Interviewer: The target is the N-terminal SAM-like domain of a phage integrase from Bacillota, and the binder is a nanobody. Both are numbered straight along the chain, so binder positions may not match antibody schemes.

Target sequence: MAIEILKDFEEYLIKEGKMQKTIISYTGDVKMFLDYLKDKGIAFNGNLNRFYITSYKDHLLKENYTISTINKKINSLNAFNQFLILNGLCHERVLAPNKDKIKIAK

Starting binder: EVQLVESGGGLVQAGGSLRLSCAASGSIFGIREIGWYRQAPGKQRVVVASIRGYGSTEYSNSVKGRFTISRDNAKNTVYLQMNSLKPEDTAVYYCWLRRYTGGDYWGQGTQVTVSS

Computed backbone of the complex, before any changes:
């Protein structure tokens, strides 16, 4: 199921006219997120919840990813959330980029 | 289980129009693709048009520019607007649906007959 969803997300990005580098980046980021859920014993069925997002952000921080990299991954997940809504797999927007992106202090 | 019920078929003169409807019910969560096949007498069932969950449409070459597929998510219904109908469009038209959770589902079919 997750493999089919990810493949269709890639096709969606192509149809949206995204550049190849962006498609590779977004699908790679989503795959890493889905692998994280699988490692946590969560069988992804296309629906997202807020706990998945906050848990993943904490994981990335503990793994010492840069703030810039984490924020890029949040953009990828935001696009994925939109795709899931359009496919009727997710009923609402759970990504909130203004809240989810980590702010960079001066 | 998914149930698909087609309607809107009938007899029409060449050059005329028909609108087919397919109402989906049952366990319809996570529709990956929904659309129409047709089967002319003595021939194999072939794809006519389809629409993906994210709204992308595809058409067979023989119907491009004449047929339009659309979807009403609130009613779980897909439509096929058939314009400029030709006698070779005469067939039984089948609604079909594929879910992400697995399975392909078919309606019982509706007859479209285009007279010259």

Interviewer: Where on the target does the binder sit?

Designer: On a patch built from two helical stretches, E4 to K15 and F83 to N87, plus loop residues M1, N45 to N47, G88 and L89. It mixes acids (E4, D8, E11) with greasy or aromatic residues (I5, Y12, F83, L86, L89). Every pose and ranking here comes from a structure prediction model; no assay has tested any of it.

Interviewer: Round one edits two loops of the starting design, our first template: Y54M/Y100L. Y54 is in CDR2, Y100 in CDR3.

Designer: It ranks far worse, so the template stands. There, Y54 lies against the target's Y12, F83 and N87. Y100 touches M1, E4, I5, D8, N87 and L89, and hydrogen-bonds to D8 and N87. The model can't place either new side chain reliably. Leucine can't make those hydrogen bonds, which probably hurts, but the two edits can't be separated.

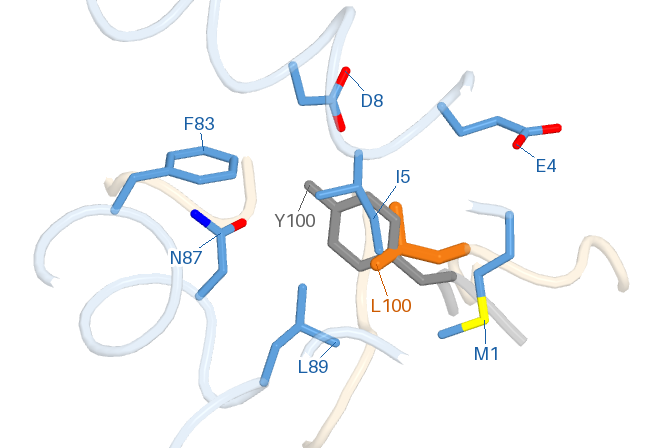
Close-up of Y100L laid onto the template's pose, with the old side chain gray, the new one orange and target residues M1, E4, I5, D8, F83, N87 and L89 blue. In every panel, a dashed line is a polar contact in that particular model; the text counts only contacts that most of the models share.

Interviewer: Round two is a single edit in CDR1, G30S.

Designer: Computed binding goes down, and the template is unchanged. G30 only grazes the target's N87, G88 and L89, and the serine has no dependable modelled position. Perhaps there is little room for even a small side chain.

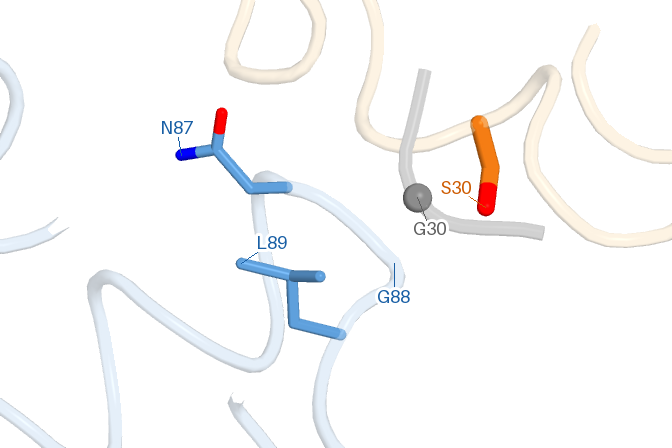
Close-up of G30S laid onto the template's pose, with target residues N87, G88 and L89.

Interviewer: Round three pairs G53P in CDR2 with Y100V in CDR3.

Designer: The modelled interface deteriorates, and we keep the template. G53 sits lightly by the target's L86 and N87, while Y100 has the broad contacts and hydrogen bonds already described. Neither replacement gets a trustworthy pose. Valine, like leucine, can't hydrogen-bond to D8 through its side chain, a likely part of the cost, though G53P may contribute too.

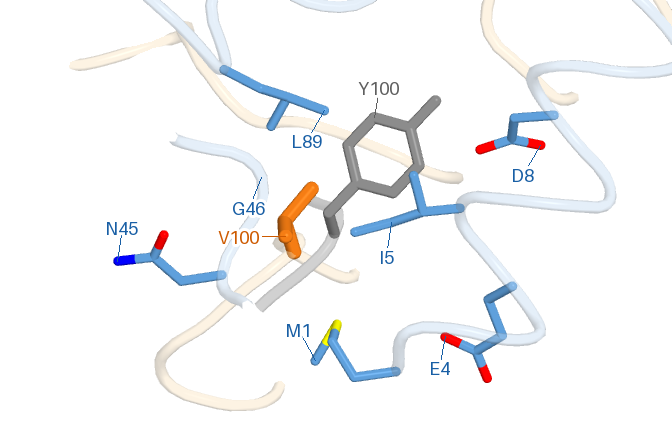
Close-up of Y100V, with target residues M1, E4, I5, D8, N45, G46 and L89.

Interviewer: Round four tests position 53 by itself, with G53L.

Designer: That ranks worse as well, with no change of template. The glycine's light contact with L86 and N87 gives way to a leucine the model can't settle. My inference is that a bulky side chain is hard to fit here.

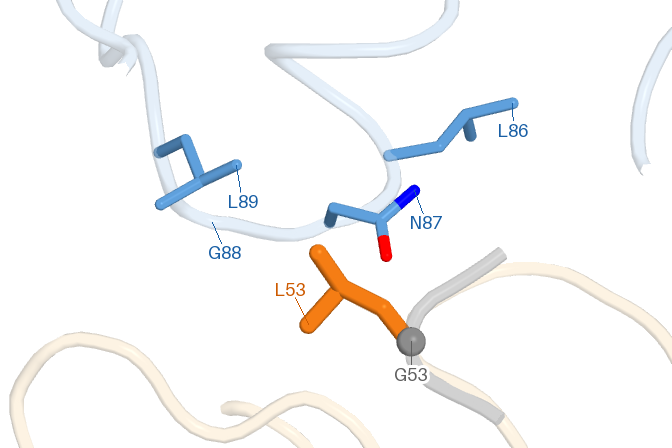
Close-up of G53L laid onto the template's pose, with target residues L86, N87, G88 and L89.

Interviewer: Round five changes two CDR1 residues, F29Y/I34M.

Designer: It ranks better and becomes the template, carrying both edits. F29 rests on the target's L89; Y29 keeps that contact and its side chain also hydrogen-bonds to the backbone of N45 and L89. The added hydroxyl plausibly helps. Position 34 has no steady target contact before or after, so its share is unknown. Elsewhere, G53's backbone now hydrogen-bonds to N87, S56 reaches K15, and N73 in the framework bonds to the backbone of L86.

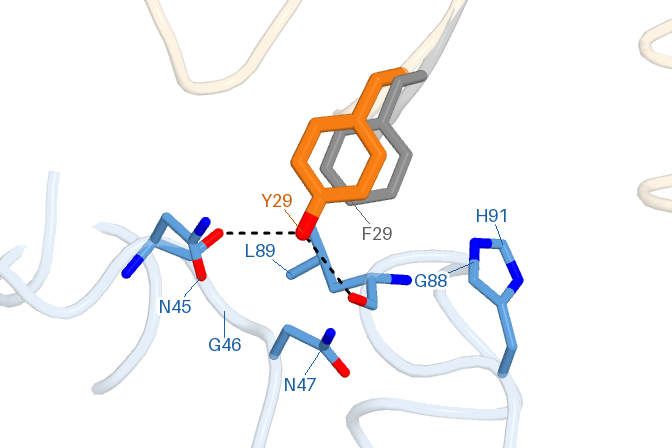
Close-up of F29Y, with target residues N45, G46, N47, G88, L89 and H91.

Interviewer: Round six takes one hydroxyl off CDR2, with Y54F.

Designer: It ranks level with the template, which stays. Y54 hydrogen-bonds to the target's E11, touches E11, Y12 and F83, and bonds to N87 through its backbone. F54 gives up both bonds but still covers E11, Y12 and F83, and adds D8. S56 loses K15. The ring's retained contacts may offset the lost bonds.

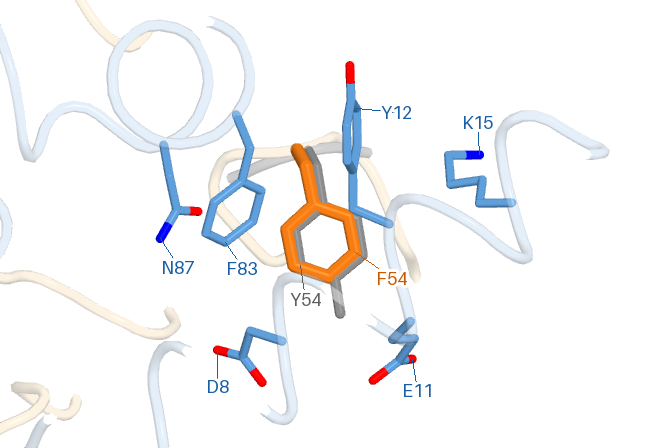
Close-up of Y54F, with target residues D8, E11, Y12, K15, F83 and N87.

Interviewer: Round seven has three edits, Y29P/G53L/Y100L, one in each CDR.

Designer: Computed binding goes down sharply, and the template holds. At stake are Y29's bonds to the backbone of N45 and L89, G53's backbone bond to N87, and Y100's bond to D8. None of the new residues is placed with confidence. Proline and leucine side chains can't hydrogen-bond, which fits the loss, but no edit can be singled out.

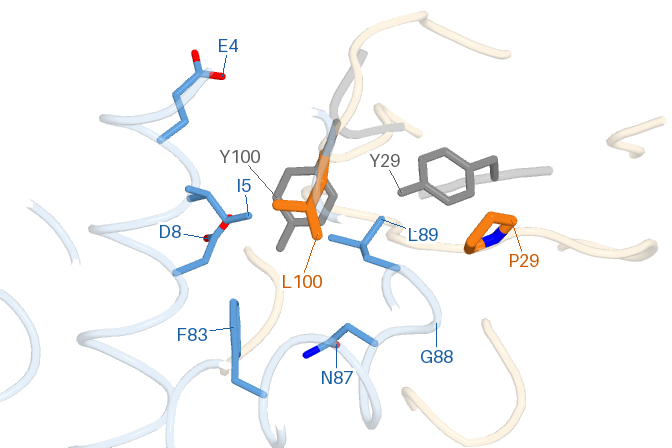
Close-up of Y100L and Y29P, with target residues E4, I5, D8, F83, N87, G88 and L89.

Interviewer: Round eight returns to position 53 with a smaller branched residue, G53V.

Designer: It ranks worse, and the template is kept. V53 touches the target's D8, but G53's backbone bond to N87 disappears. Around it, R32 loses its salt bridge with D8, R52 trades E11 for E4 and ends up near the like-charged K7, and Y54 loses its bond to E11. G30 gains a backbone bond with N87. The disturbed charge pairing probably outweighs the gains.

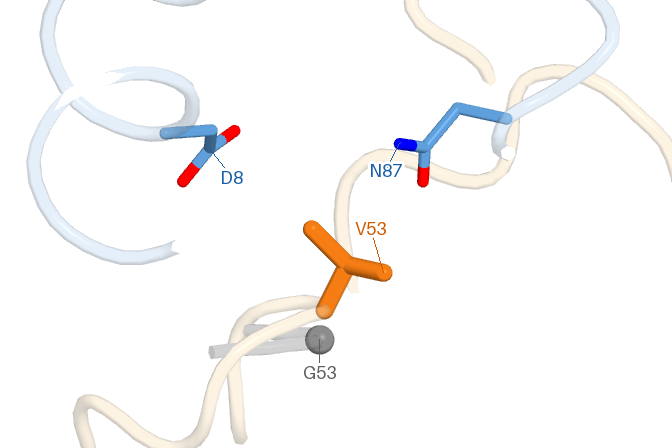
Close-up of G53V, with the old binder laid onto the new pose and target residues D8 and N87.

Interviewer: Round nine is Y29F/G53L, which puts the original phenylalanine back in CDR1 and leucine in CDR2.

Designer: The modelled interface deteriorates, leaving the template alone. Y29's bonds to the backbone of N45 and L89 and G53's backbone bond to N87 are both in question, and neither new residue has a reliable pose. Since G53L also ranks worse on its own, it may explain much of this; Y29F isn't isolated.

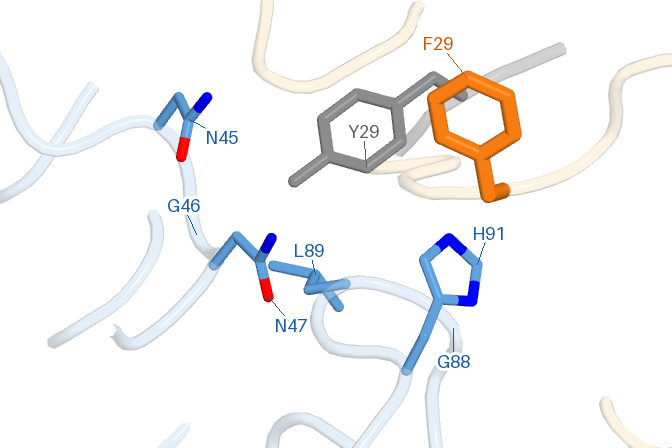
Close-up of Y29F, with target residues N45, G46, N47, G88, L89 and H91.

Interviewer: Round ten, Y100F, removes only the hydroxyl from the CDR3 tyrosine.

Designer: It ranks worse, so the template remains. F100 still covers the target's M1, I5, D8 and L89, and touches N87, but it loses E4 and the hydrogen bond to D8. R32 also leaves E4, and G53's backbone bond to N87 goes. With the ring kept, the missing hydroxyl is the likeliest reason.

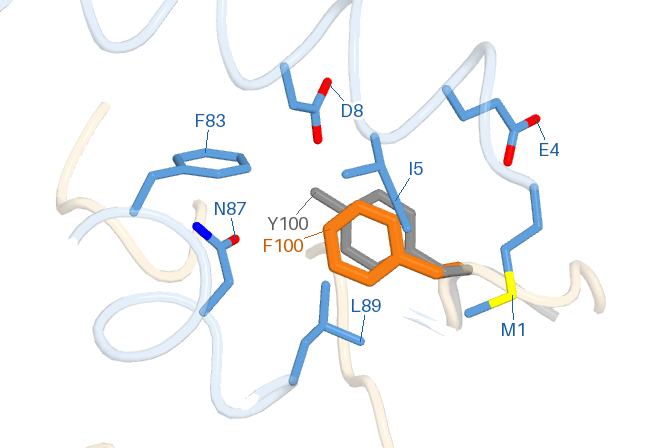
Close-up of Y100F, with target residues M1, E4, I5, D8, F83, N87 and L89.

Interviewer: Round eleven swaps one positive residue for another in CDR2, R52K.

Designer: Computed binding goes up, and K52 joins the template. R52 makes salt bridges with the target's D8 and E11; K52 keeps both and lies closer against D8. Y54 also touches N87, though E58 now sits near the like-charged E11. Keeping the positive charge fits the result, but the contacts only partly explain the gain.

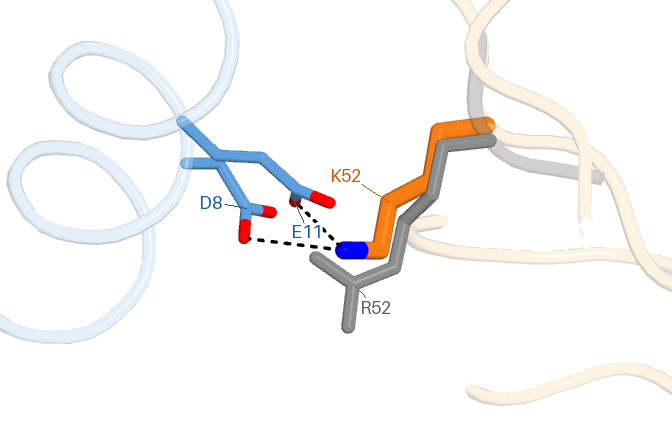
Close-up of R52K, with target residues D8 and E11.

Interviewer: Round twelve combines E33V in CDR1 with Y54F/S56L in CDR2.

Designer: It ranks better, and all three edits enter the template. F54 loses the side-chain bond to E11 but covers D8, E11, Y12, K15 and F83, with a backbone bond to N87. S56 only skims E11 and K15, whereas L56 sits firmly against both, so extra greasy contact may help. Position 33 has no steady contact either way. Y54F alone is neutral on an earlier template, but the three aren't separated here.

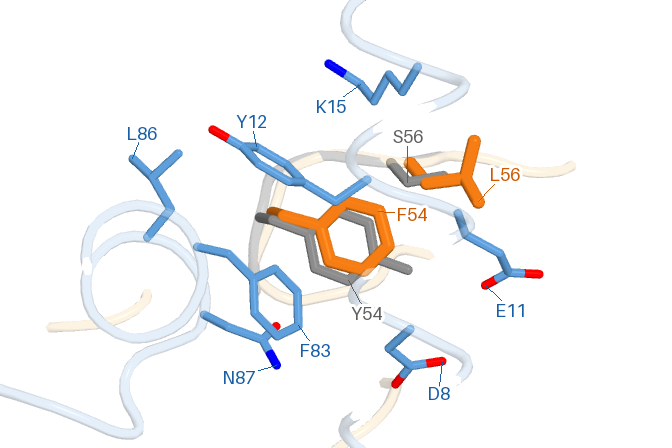
Close-up of Y54F and S56L, with target residues D8, E11, Y12, K15, F83, L86 and N87.

Interviewer: Round thirteen is R32Y/F54W, trading a charge in CDR1 for a ring and enlarging the ring in CDR2.

Designer: It ranks far worse, and the template stays put. R32 touches E4 and D8 and forms a salt bridge with D8; Y32 keeps only contact with D8. W54 holds E11, Y12, K15 and F83 and touches N87, but drops D8 and the backbone bond. Losing a positive charge beside acids is a likely cause, though W54 may share the blame.

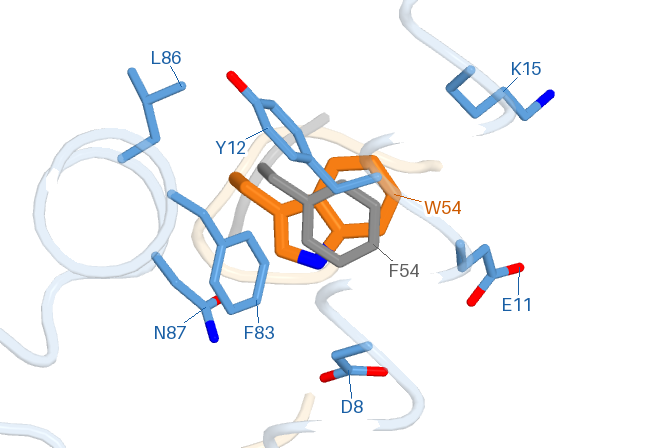
Close-up of F54W, with target residues D8, E11, Y12, K15, F83, L86 and N87.

Interviewer: Round fourteen changes both positive residues facing the acids, R32H/K52N.

Designer: The modelled interface deteriorates badly, and the template is retained. R32 pairs with D8, and K52 with D8 and E11. Neither H32 nor N52 is confidently placed. Asparagine is neutral and histidine mostly so at neutral pH, so weaker charge pairing is the probable reason.

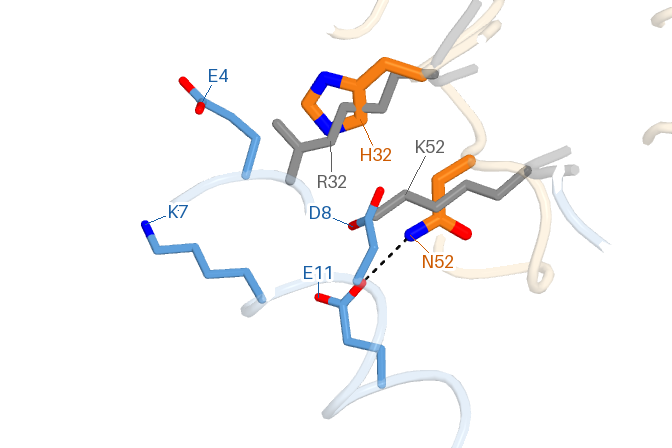
Close-up of R32H and K52N, with target residues E4, K7, D8 and E11.

Interviewer: Round fifteen shortens an acid in CDR2, E58D.

Designer: No real difference in rank, and the template keeps E58. Neither residue has a steady target contact, and the charge is the same, which fits the flat result.

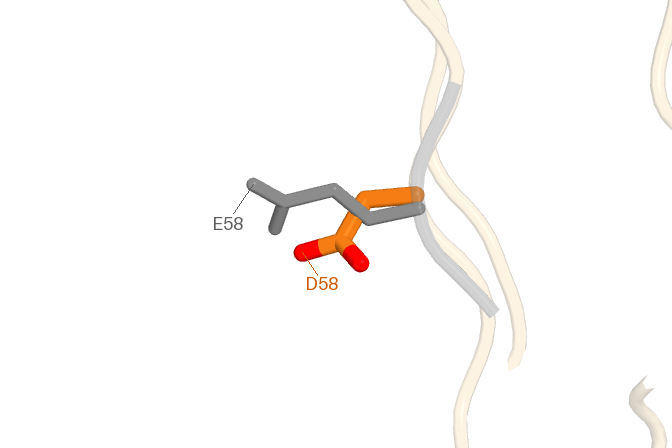
Close-up of E58D, with no target residue close enough to be drawn.

Interviewer: Round sixteen makes three CDR2 edits, K52R/G53E/G55P.

Designer: It ranks far worse, and the template survives. K52 pairs with D8 and E11, G53's backbone bonds to N87, and G55 just brushes K15. All three replacements lack a dependable pose. E53 brings a negative charge towards an acidic patch, a plausible problem, but the edits can't be told apart.

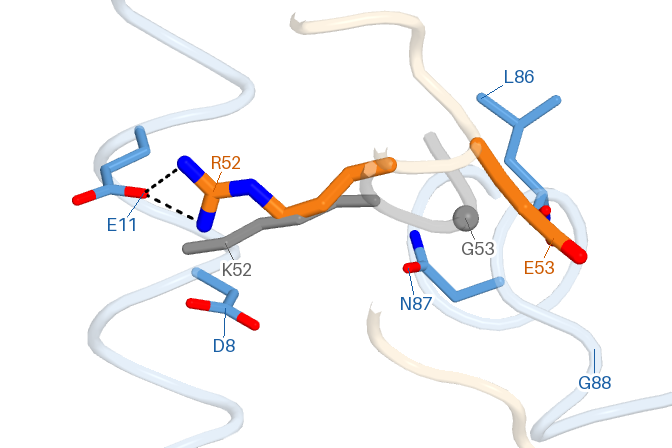
Close-up of K52R and G53E, with target residues D8, E11, L86, N87 and G88.

Interviewer: That is the last round. Where does the design end up?

Designer: The best is the round-twelve template, with F29Y, I34M, R52K, E33V, Y54F and S56L. It ranks far better than the start, though the model is only moderately confident in its interface.

Final binder: EVQLVESGGGLVQAGGSLRLSCAASGSIYGIRVMGWYRQAPGKQRVVVASIKGFGLTEYSNSVKGRFTISRDNAKNTVYLQMNSLKPEDTAVYYCWLRRYTGGDYWGQGTQVTVSS

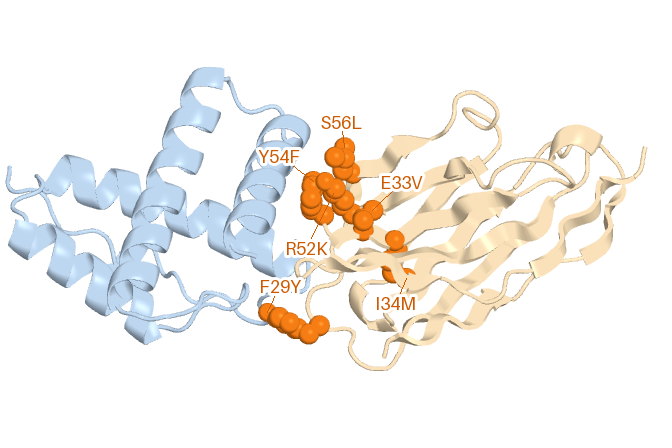
The whole final complex, target pale blue and binder pale orange, with the side chains that differ from the start as orange spheres.

Interviewer: So what does this target want from a binder?

Designer: The predictions favor a tyrosine at 100, whose ring covers M1, I5 and L89 while its hydroxyl serves D8; leucine, valine and phenylalanine all rank worse there. They favor positive charge at 32 and 52 facing E4, D8 and E11, with lysine ahead of arginine at 52 in the one clean comparison. Replacements at 32 appear only in combinations, so that lesson is less certain.

Position 53 should stay glycine: every substitution tried there ranks worse, alone or in company. G30 also looks best left alone. At 54, a phenylalanine or tyrosine ring suits Y12 and F83. Tyrosine at 29 and leucine at 56 look helpful, but neither is tested alone.

What to avoid is bulk at 53, loss of the hydroxyl at 100, and, more tentatively, loss of positive charge opposite the acids.